# Side-chain replacements in a minibinder for a thiol-disulfide oxidoreductase

The target is a thiol-disulfide oxidoreductase from Bacteroidota, or possibly one domain of it.

Target sequence: MKFIRKHLFTLLFLTIFGLLLYPPTGVPIKAFVQRLLMISPGVLDESERVMLSDYNWTLSEVDGGTKNFSDSHNKVCIVNLWATWCPPCVAELPSMQRLYNRYGDRVDFYFVSAEDPGTVQRFLQKKNYELPVYIEVERPPAEMQVTTIPTTFLIDKNGRILIQKTGAAKWDSEKVRALLDSLLQ

Starting minibinder: MDYEELEGLMLEMLFLLAIGGNPEEYEEMVEKFKKYIKENEDELDDEEKKLLYFMIMLMEEYAQ

This is the structural model for those sequences.
């Protein structure tokens, strides 16, 4: 213990290390740091773009109602797979809120979590987010099945996946806005 | 004993935790700490070794 007792650096390190490892303090801290490093998502090359084969995907609304992804057939839509415990997921939410504020009346947004509805509601209320959140009750379409979150799909009116981004990104970027404006013409 | 090297490794670990590393990056970080302990074994007292090994154990658990 001589090392710890004699060095302020060691005490500060152990404090920060503990805060980062403890989820209630760690998730917000990591999200803040990762938000500083986020960049715009990339658009898939033409050869990488796949078509959704099926839009039939039942989701639960937080209030207990149901929603089917088929309601977004022939619409531009954005599907975000996330969780409240996921620091990069949380890191990108402010930019997603800004994008939703601008396009929510013309683009269908789906923020899909496998968590308990109450957990998701409390998180969004505490952080003052107003996003269309759904609860996963069945697997997504095959083309949107992933093992890592956050993952976000931007899908055009024909069902082509133009963006598939794993990891945090800056969604209210000029690149994303220009793409959405082009698709909505 | 070179505390500067240990402090450098500790800062590198904090940045990796904060920015979000993958399991391989965490494993590499753990191996760097184990190498440091082995190379400085004669200069570390028992309390220092216990603390460093406890820290490694927490990092390995977190990385899973």
């Amino acid at each position: 213990m001589k090392f710890i007792r004699k060095h302020l650096f060691t005490l500060l390190f152990l404090t920060i290390f503990g805060l980062l490892l403890y989820p209630p303090t760690g998730v917000p801290i990591k999200a803040f740091v990762q938000r500083l490093l986020m960049i715009s998502p990339g658009v898939l090359d033409e050869s990488e773009r796949v078509m959704l084969s099926d839009y039939n995907w039942t989701l639960s609304e937080v209030d207990g109602g149901t929603k089917n992804f088929s309601d977004s057939h022939n619409k531009v839509c954005i599907v975000n797979l996330w969780a409240t415990w996921c620091p990069p997921c949380v890191a990108e939410l402010p930019s997603m809120q800004r994008l939703y504020n601008r396009y929510g009346d013309r683009v269908d947004f789906y923020f899909v979590s496998a968590e308990d509805p109450g957990t998701v509601q409390r998180f969004l209320q505490k952080k003052n987010y107003e996003l269309p959140v759904y609860i996963e009750v069945e697997r997504p379409p095959a083309e949107m099945q992933v093992t890592t979150i956050p993952t976000t799909f931007l899908i055009d009116k024909n069902g082509r996946i133009l963006i598939q981004k794993t990891g945090a990104a800056k969604w209210d970027s000029e690149k994303v806005r220009a793409l959405l404006d082009s698709l909505l013409q | 004993m070179d505390y500067e090297e240990l402090e450098g490794l500790m800062l590198e670990m904090l940045f990796l935790l904060a920015i979000g590393g993958n399991p391989e990056e965490y494993e590499e970080m753990v191996e760097k700490f184990k190498k440091y302990i082995k190379e400085n074994e004669d200069e570390l007292d028992d309390e220092e070794k216990k603390l460093l090994y406890f820290m490694i154990m927490l990092m390995e658990e977190y990385a899973q």

Every structure and binding outcome here comes from computation rather than experiment.

1. What does D45S+M59L do to the starting design, our first baseline? Predicted binding is greatly reduced. The binder's loop residue Asp45 has no regular partner, while its Met59, in helix 3, rests against the target's Phe17. Branched leucine may fit that ring less easily than flexible methionine, but the candidate has no reliable modelled pose to check.

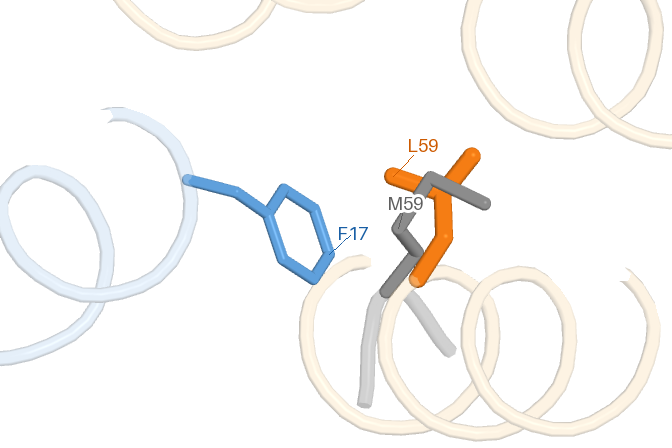
M59L beside the target's Phe17, with the old side chain gray, the new one orange and target residues blue. The close-ups each come from a single predicted structure, whose polar contacts are dashed; a bond that most other predictions lack is treated as absent in the text.

2. How does L17Y+D45T+L51N+M55S fare? It is predicted to bind far more weakly. In the baseline, Leu17 of helix 1 meets the target's Phe17, Leu20 and Leu21, and helix 3 sets Leu51 and Met55 against the target's Leu14 and Phe13. A bulky tyrosine and smaller polar side chains probably suit this oily surface poorly, though with no dependable pose the blame cannot be divided.

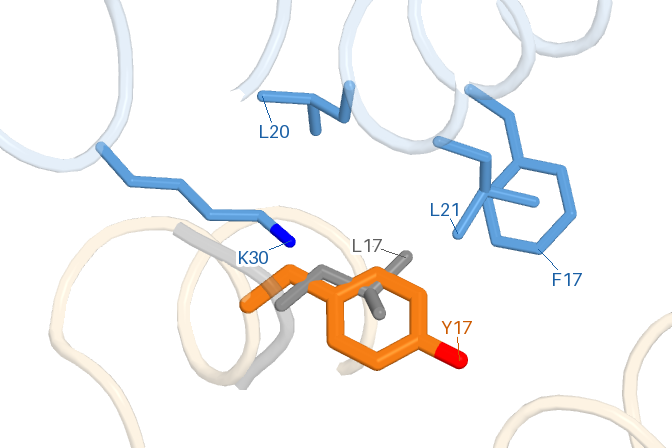
L17Y with the target's Phe17, Leu20, Leu21 and Lys30.

3. What about Y3E alone? Predicted binding is essentially unchanged, and the baseline stays. Tyr3, early in helix 1, has no consistent contact, and glutamate only grazes the target's Lys2. The binder's Leu58 also reaches the target's Leu21, without evident benefit.

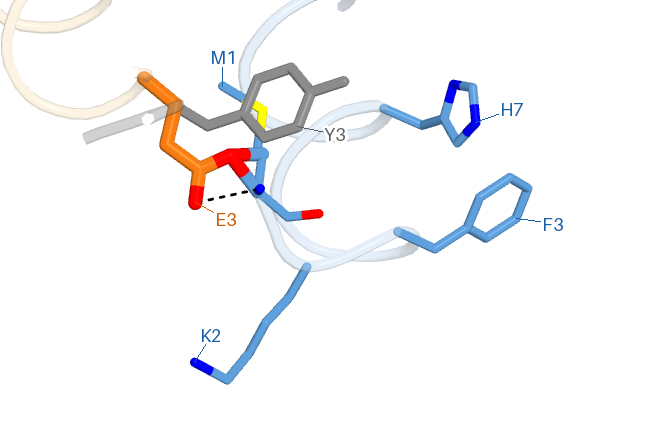
Y3E near the target's Met1, Lys2, Phe3 and His7.

4. Where does L6M+L14P+D45N+E47D lead? Predicted binding is sharply reduced, and the complex cannot be modelled with confidence. Of the replaced binder residues, only Leu14 has regular contacts, lying against the target's Phe13, Ile16 and Phe17. Proline would shrink that hydrophobic surface and remove a backbone hydrogen bond within helix 1, making it the likeliest culprit, though it is not tested alone.

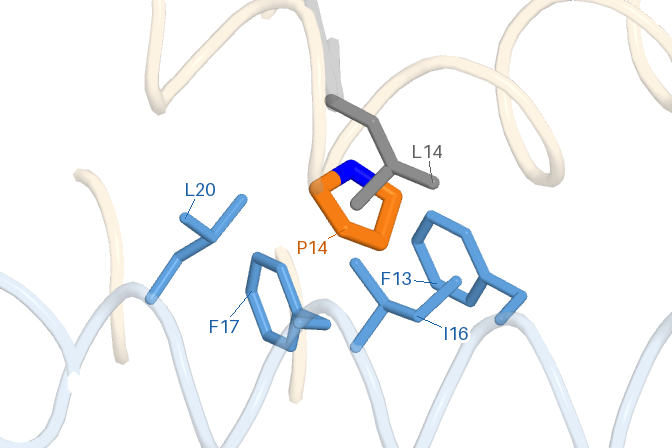
L14P laid onto the baseline's pose, with the target's Phe13, Ile16, Phe17 and Leu20.

5. And L14K+L17R+A18F+E48Y? This candidate is predicted to bind much more weakly, with no trustworthy pose. Lysine and arginine put charges where the binder's Leu14 and Leu17 cover the hydrophobic patch around the target's Phe17, which is probably costly. Phenylalanine may also crowd the spot where the binder's Ala18 meets the target's Val33 and makes a backbone hydrogen bond to its Gln34.

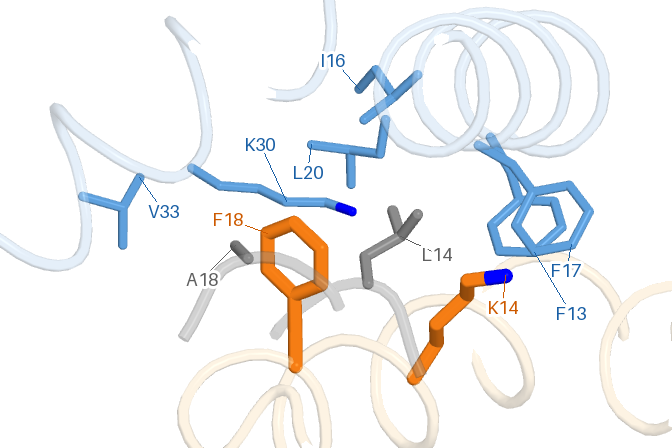
A18F and L14K laid onto the baseline's pose, with the target's Phe13, Ile16, Phe17, Leu20, Lys30 and Val33.

6. What comes of Y3V+M13W+E47V+Y62F? Predicted binding is again heavily reduced. The baseline's Met13, in helix 1, touches the target's Phe17, and its Tyr62, in helix 3, contacts the target's Leu21 and hydrogen-bonds to its Lys30. Tryptophan may be too large, and phenylalanine lacks the bonding hydroxyl, but the pose is too uncertain to confirm either explanation.

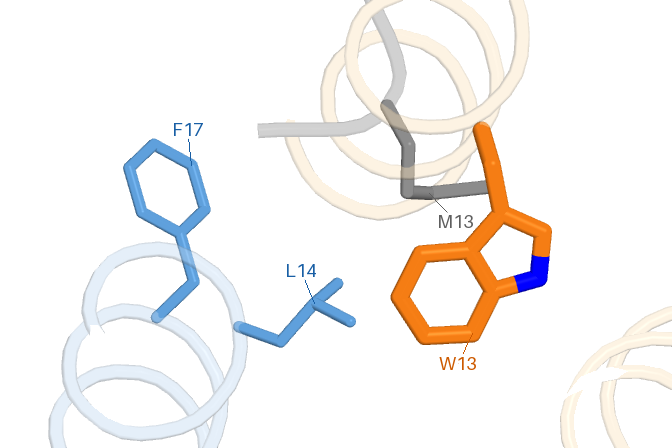
M13W beside the target's Leu14 and Phe17.

7. How does helix 1 respond to Y3F+E7N? The candidate is predicted to bind more weakly. The binder's new Phe3 leans on the target's Lys6, and its Asn7 keeps the contact Glu7 had with the target's Phe9. The contacts do not explain the decline, although losing a negative charge near the target's basic Arg5 and Lys6 could matter.

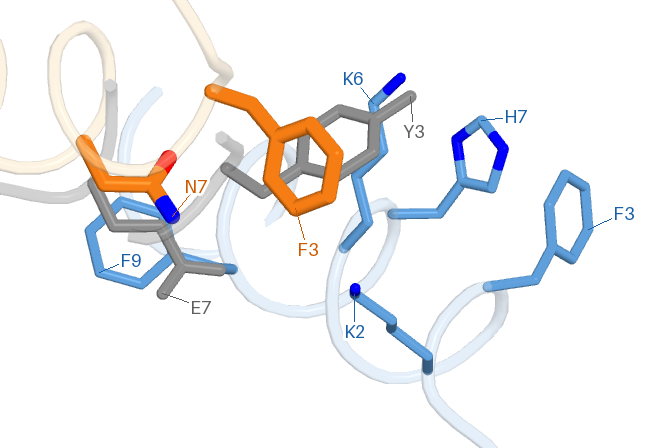
Y3F and E7N with the target's Lys2, Phe3, Lys6, His7 and Phe9.

8. What happens with E47K+M55E in helix 3? Predicted binding is reduced. Binder position 47 stays clear of the interface. Glu55 keeps methionine's contact with the target's Phe13 and adds its Leu14, while the binder's Leu17 loses the target's Leu21. A carboxylate among hydrophobic side chains plausibly costs more than the added contact returns.

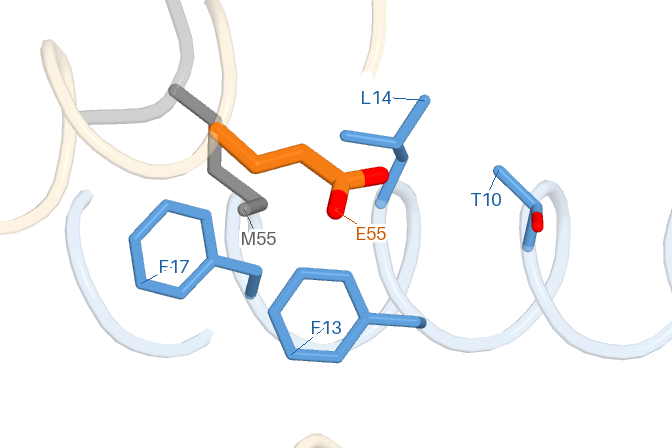
M55E with the target's Thr10, Phe13, Leu14 and Phe17.

9. What is the effect of L17I+M55L? Predicted binding is improved, and both replacements enter the baseline. The binder's Ile17 keeps the target's Phe17 and Leu20 but releases Leu21, and its Leu55 spans Phe13 and Phe17, where methionine met only Phe13. The binder's Leu14 also reaches the target's Leu20, and its Asp45 forms a salt bridge to Lys6, while its Leu51, Met59 and Tyr62 lose hydrophobic contacts. The pair seems to reseat the helices more favorably, though neither replacement can claim the credit alone.

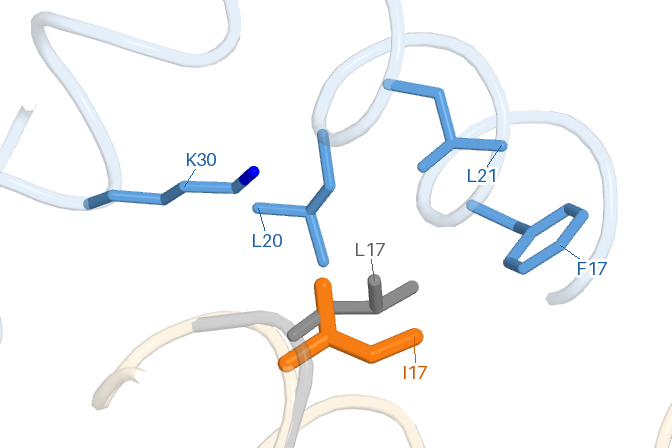
L17I with the target's Phe17, Leu20, Leu21 and Lys30.

10. What follows from L11R+L58I? The candidate is predicted to bind far more weakly. Leu11 in helix 1 lies against the target's Phe9, which arginine only brushes. In helix 3, Ile58 retains leucine's contact with the target's Phe17, and elsewhere the binder's Leu14 loses the target's Leu20. Trading hydrophobic cover on Phe9 for a charge is the more obvious suspect, but isoleucine's shape may contribute.

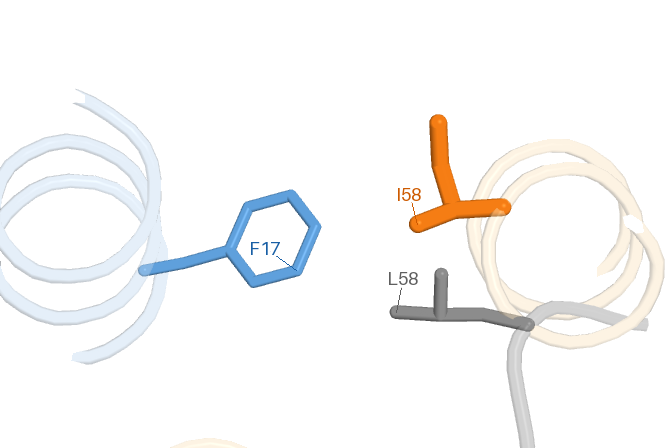
L58I beside the target's Phe17.

11. How about L55K by itself? Predicted binding is reduced. Lysine keeps the target's Phe13 and gains a hydrogen bond to its Thr10, but gives up Phe17. The binder's Phe54 and Tyr62 pick up contacts, while its Leu14 slips off the target's Leu20. Together with the earlier glutamate, this suggests that position 55 prefers an uncharged, hydrophobic side chain, even when a charged one finds new partners.

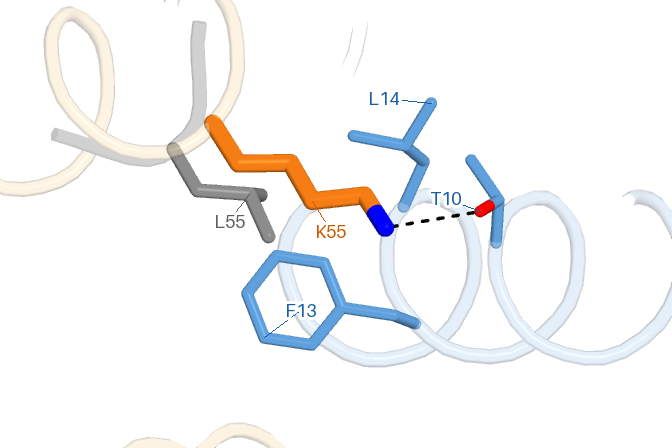
L55K with the target's Thr10, Phe13 and Leu14, the old binder laid onto the new pose.

12. What does I17L+A18M do at the end of helix 1? It is predicted to bind more weakly. The restored Leu17 touches the same target residues as isoleucine, and Met18 adds the target's Leu20 to alanine's contacts with Val33 and Gln34. However, the binder's Leu14 loses that same Leu20, and its Asp45 loses the salt bridge to Lys6. Methionine may displace a neighbor, or the return to leucine may undo the earlier reseating.

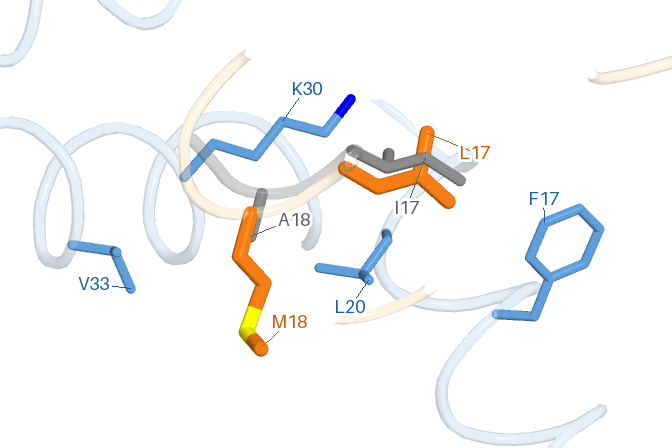
A18M and I17L with the target's Phe17, Leu20, Lys30 and Val33.

13. What does G20E bring to the loop after helix 1? Predicted binding is improved, and this candidate becomes the baseline. Glycine only skims the target's Gln34. Glutamate hydrogen-bonds to it, lies along the target's Lys30 and Pro87, and forms a salt bridge with Lys30. This is the only replacement, so the gain belongs to it, probably because a long acidic side chain complements the polar rim of the hydrophobic patch.

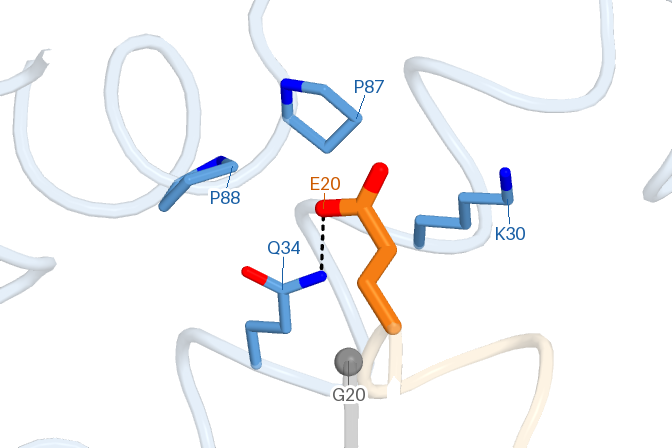
G20E with the target's Lys30, Gln34, Pro87 and Pro88.

14. How does E4D+M10K+E20D+L52A compare? Predicted binding is greatly reduced. The shorter Asp20 keeps the polar bonds to the target's Lys30 and Gln34 but no longer nestles against Lys30 and Pro87. In helix 1, Lys10 holds the target's Phe13 but loses Phe9, and Asp4 drops a faint contact with Arg5. Binder position 52 has no partner either way. The binder's Glu7 and Leu11 also leave Phe9, and Glu7 loses a salt bridge to Arg5, suggesting that the start of helix 1 pulls away.

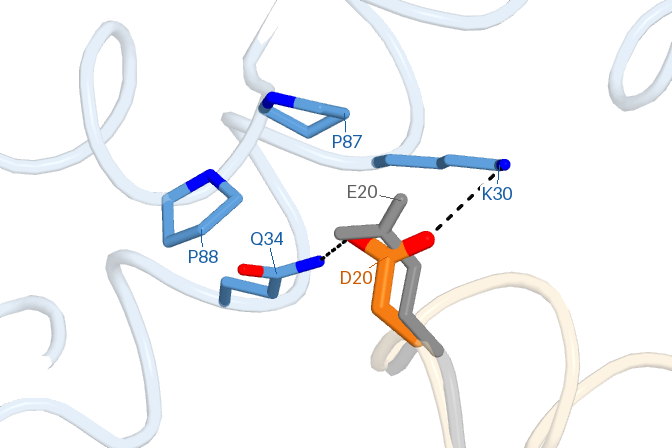
E20D with the target's Lys30, Gln34, Pro87 and Pro88.

15. What results from M10Q+M29L+L58F+Y62Q? It is predicted to bind more tightly, and the whole set joins the baseline. Gln10, polar but uncharged, preserves methionine's contacts with the target's Phe9 and Phe13. Phe58 extends from the target's Phe17 to its Leu21, which the binder's Tyr62 only grazed and Gln62 leaves alone. Binder position 29, in helix 2, stays out of the interface, and its Leu55 loses the target's Phe17. The broader aromatic cover at position 58 is a plausible source of the gain, but it is not isolated.

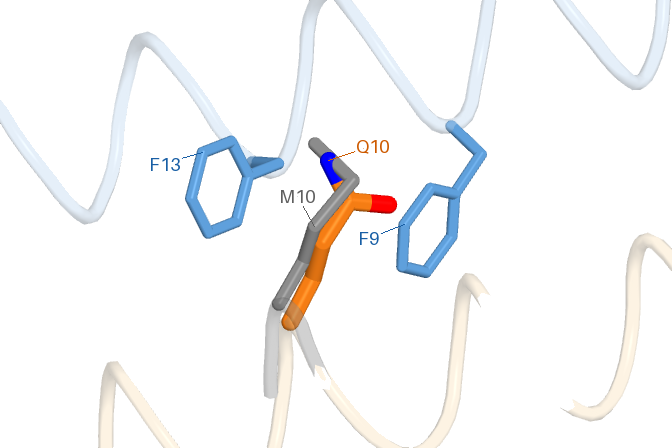
M10Q beside the target's Phe9 and Phe13.

16. What does Y3E+L55V change? Predicted binding is about the same, so the baseline stands. The binder's Tyr3 now rests on the target's Lys6, whereas glutamate makes only glancing contact with Arg5 and Lys6. Val55 keeps leucine's contact with the target's Phe13, which the binder's Met13 also reaches. A smaller hydrophobic residue thus seems tolerable at position 55, at least in this pairing.

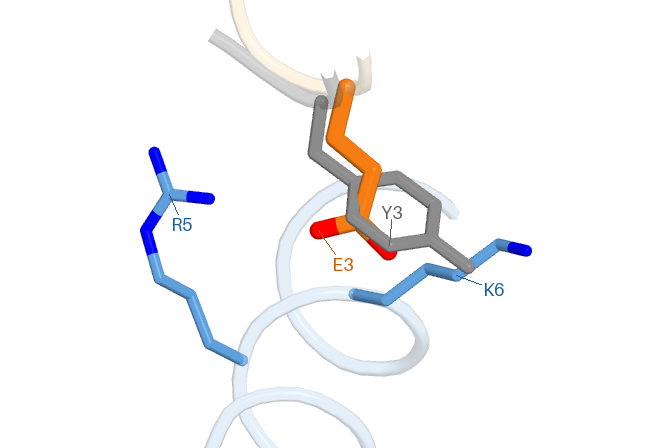
Y3E near the target's Arg5 and Lys6.

The best design is candidate 15, which carries M10Q+L17I+G20E+M29L+M55L+L58F+Y62Q. It is predicted to bind far more tightly than the starting design, with a confidently modelled interface.

Final sequence: MDYEELEGLQLEMLFLIAIEGNPEEYEELVEKFKKYIKENEDELDDEEKKLLYFLIMFMEEQAQ

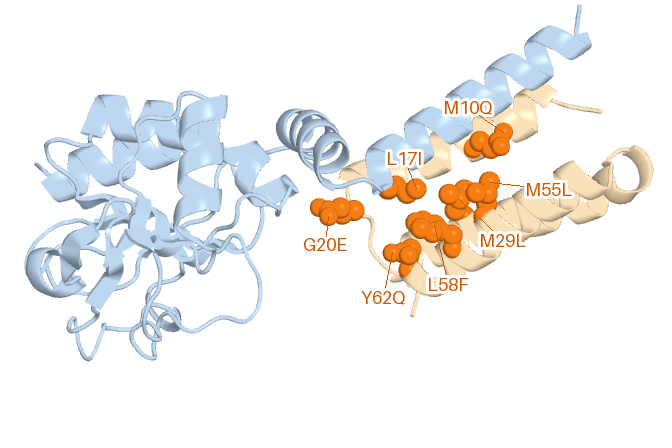
The final complex, with the target pale blue, the binder pale orange and side chains that differ from the start as orange spheres.

The predictions favor a binder that covers the target's hydrophobic helical face: Phe9, Phe13, Ile16, Phe17, Leu20 and Leu21. Helix 1 does this with Leu11, Met13, Leu14 and Ile17, with room for neutral Gln10, and helix 3 adds Phe54, Phe58 and a modest aliphatic residue at position 55. The binder's Phe15 and small Ala18 meet the target's Val33, with the Ala18 backbone bonding to Gln34.

At the rim, the predictions favor acidic side chains. The binder's Glu7 and Glu48 pair with the target's Arg5 and Lys6. Its Glu20, the only replacement to improve predicted binding alone, reaches Lys30, Gln34 and Pro87, although its salt bridge is absent from the final model. Position 3 tolerates tyrosine or glutamate.

The predictions argue against charge on the hydrophobic face, most directly at binder position 55. Charges at 10, 11, 14 and 17, proline at 14, and bulkier residues at 13 and 18 also accompany weaker predicted binding, though only in combination with other replacements.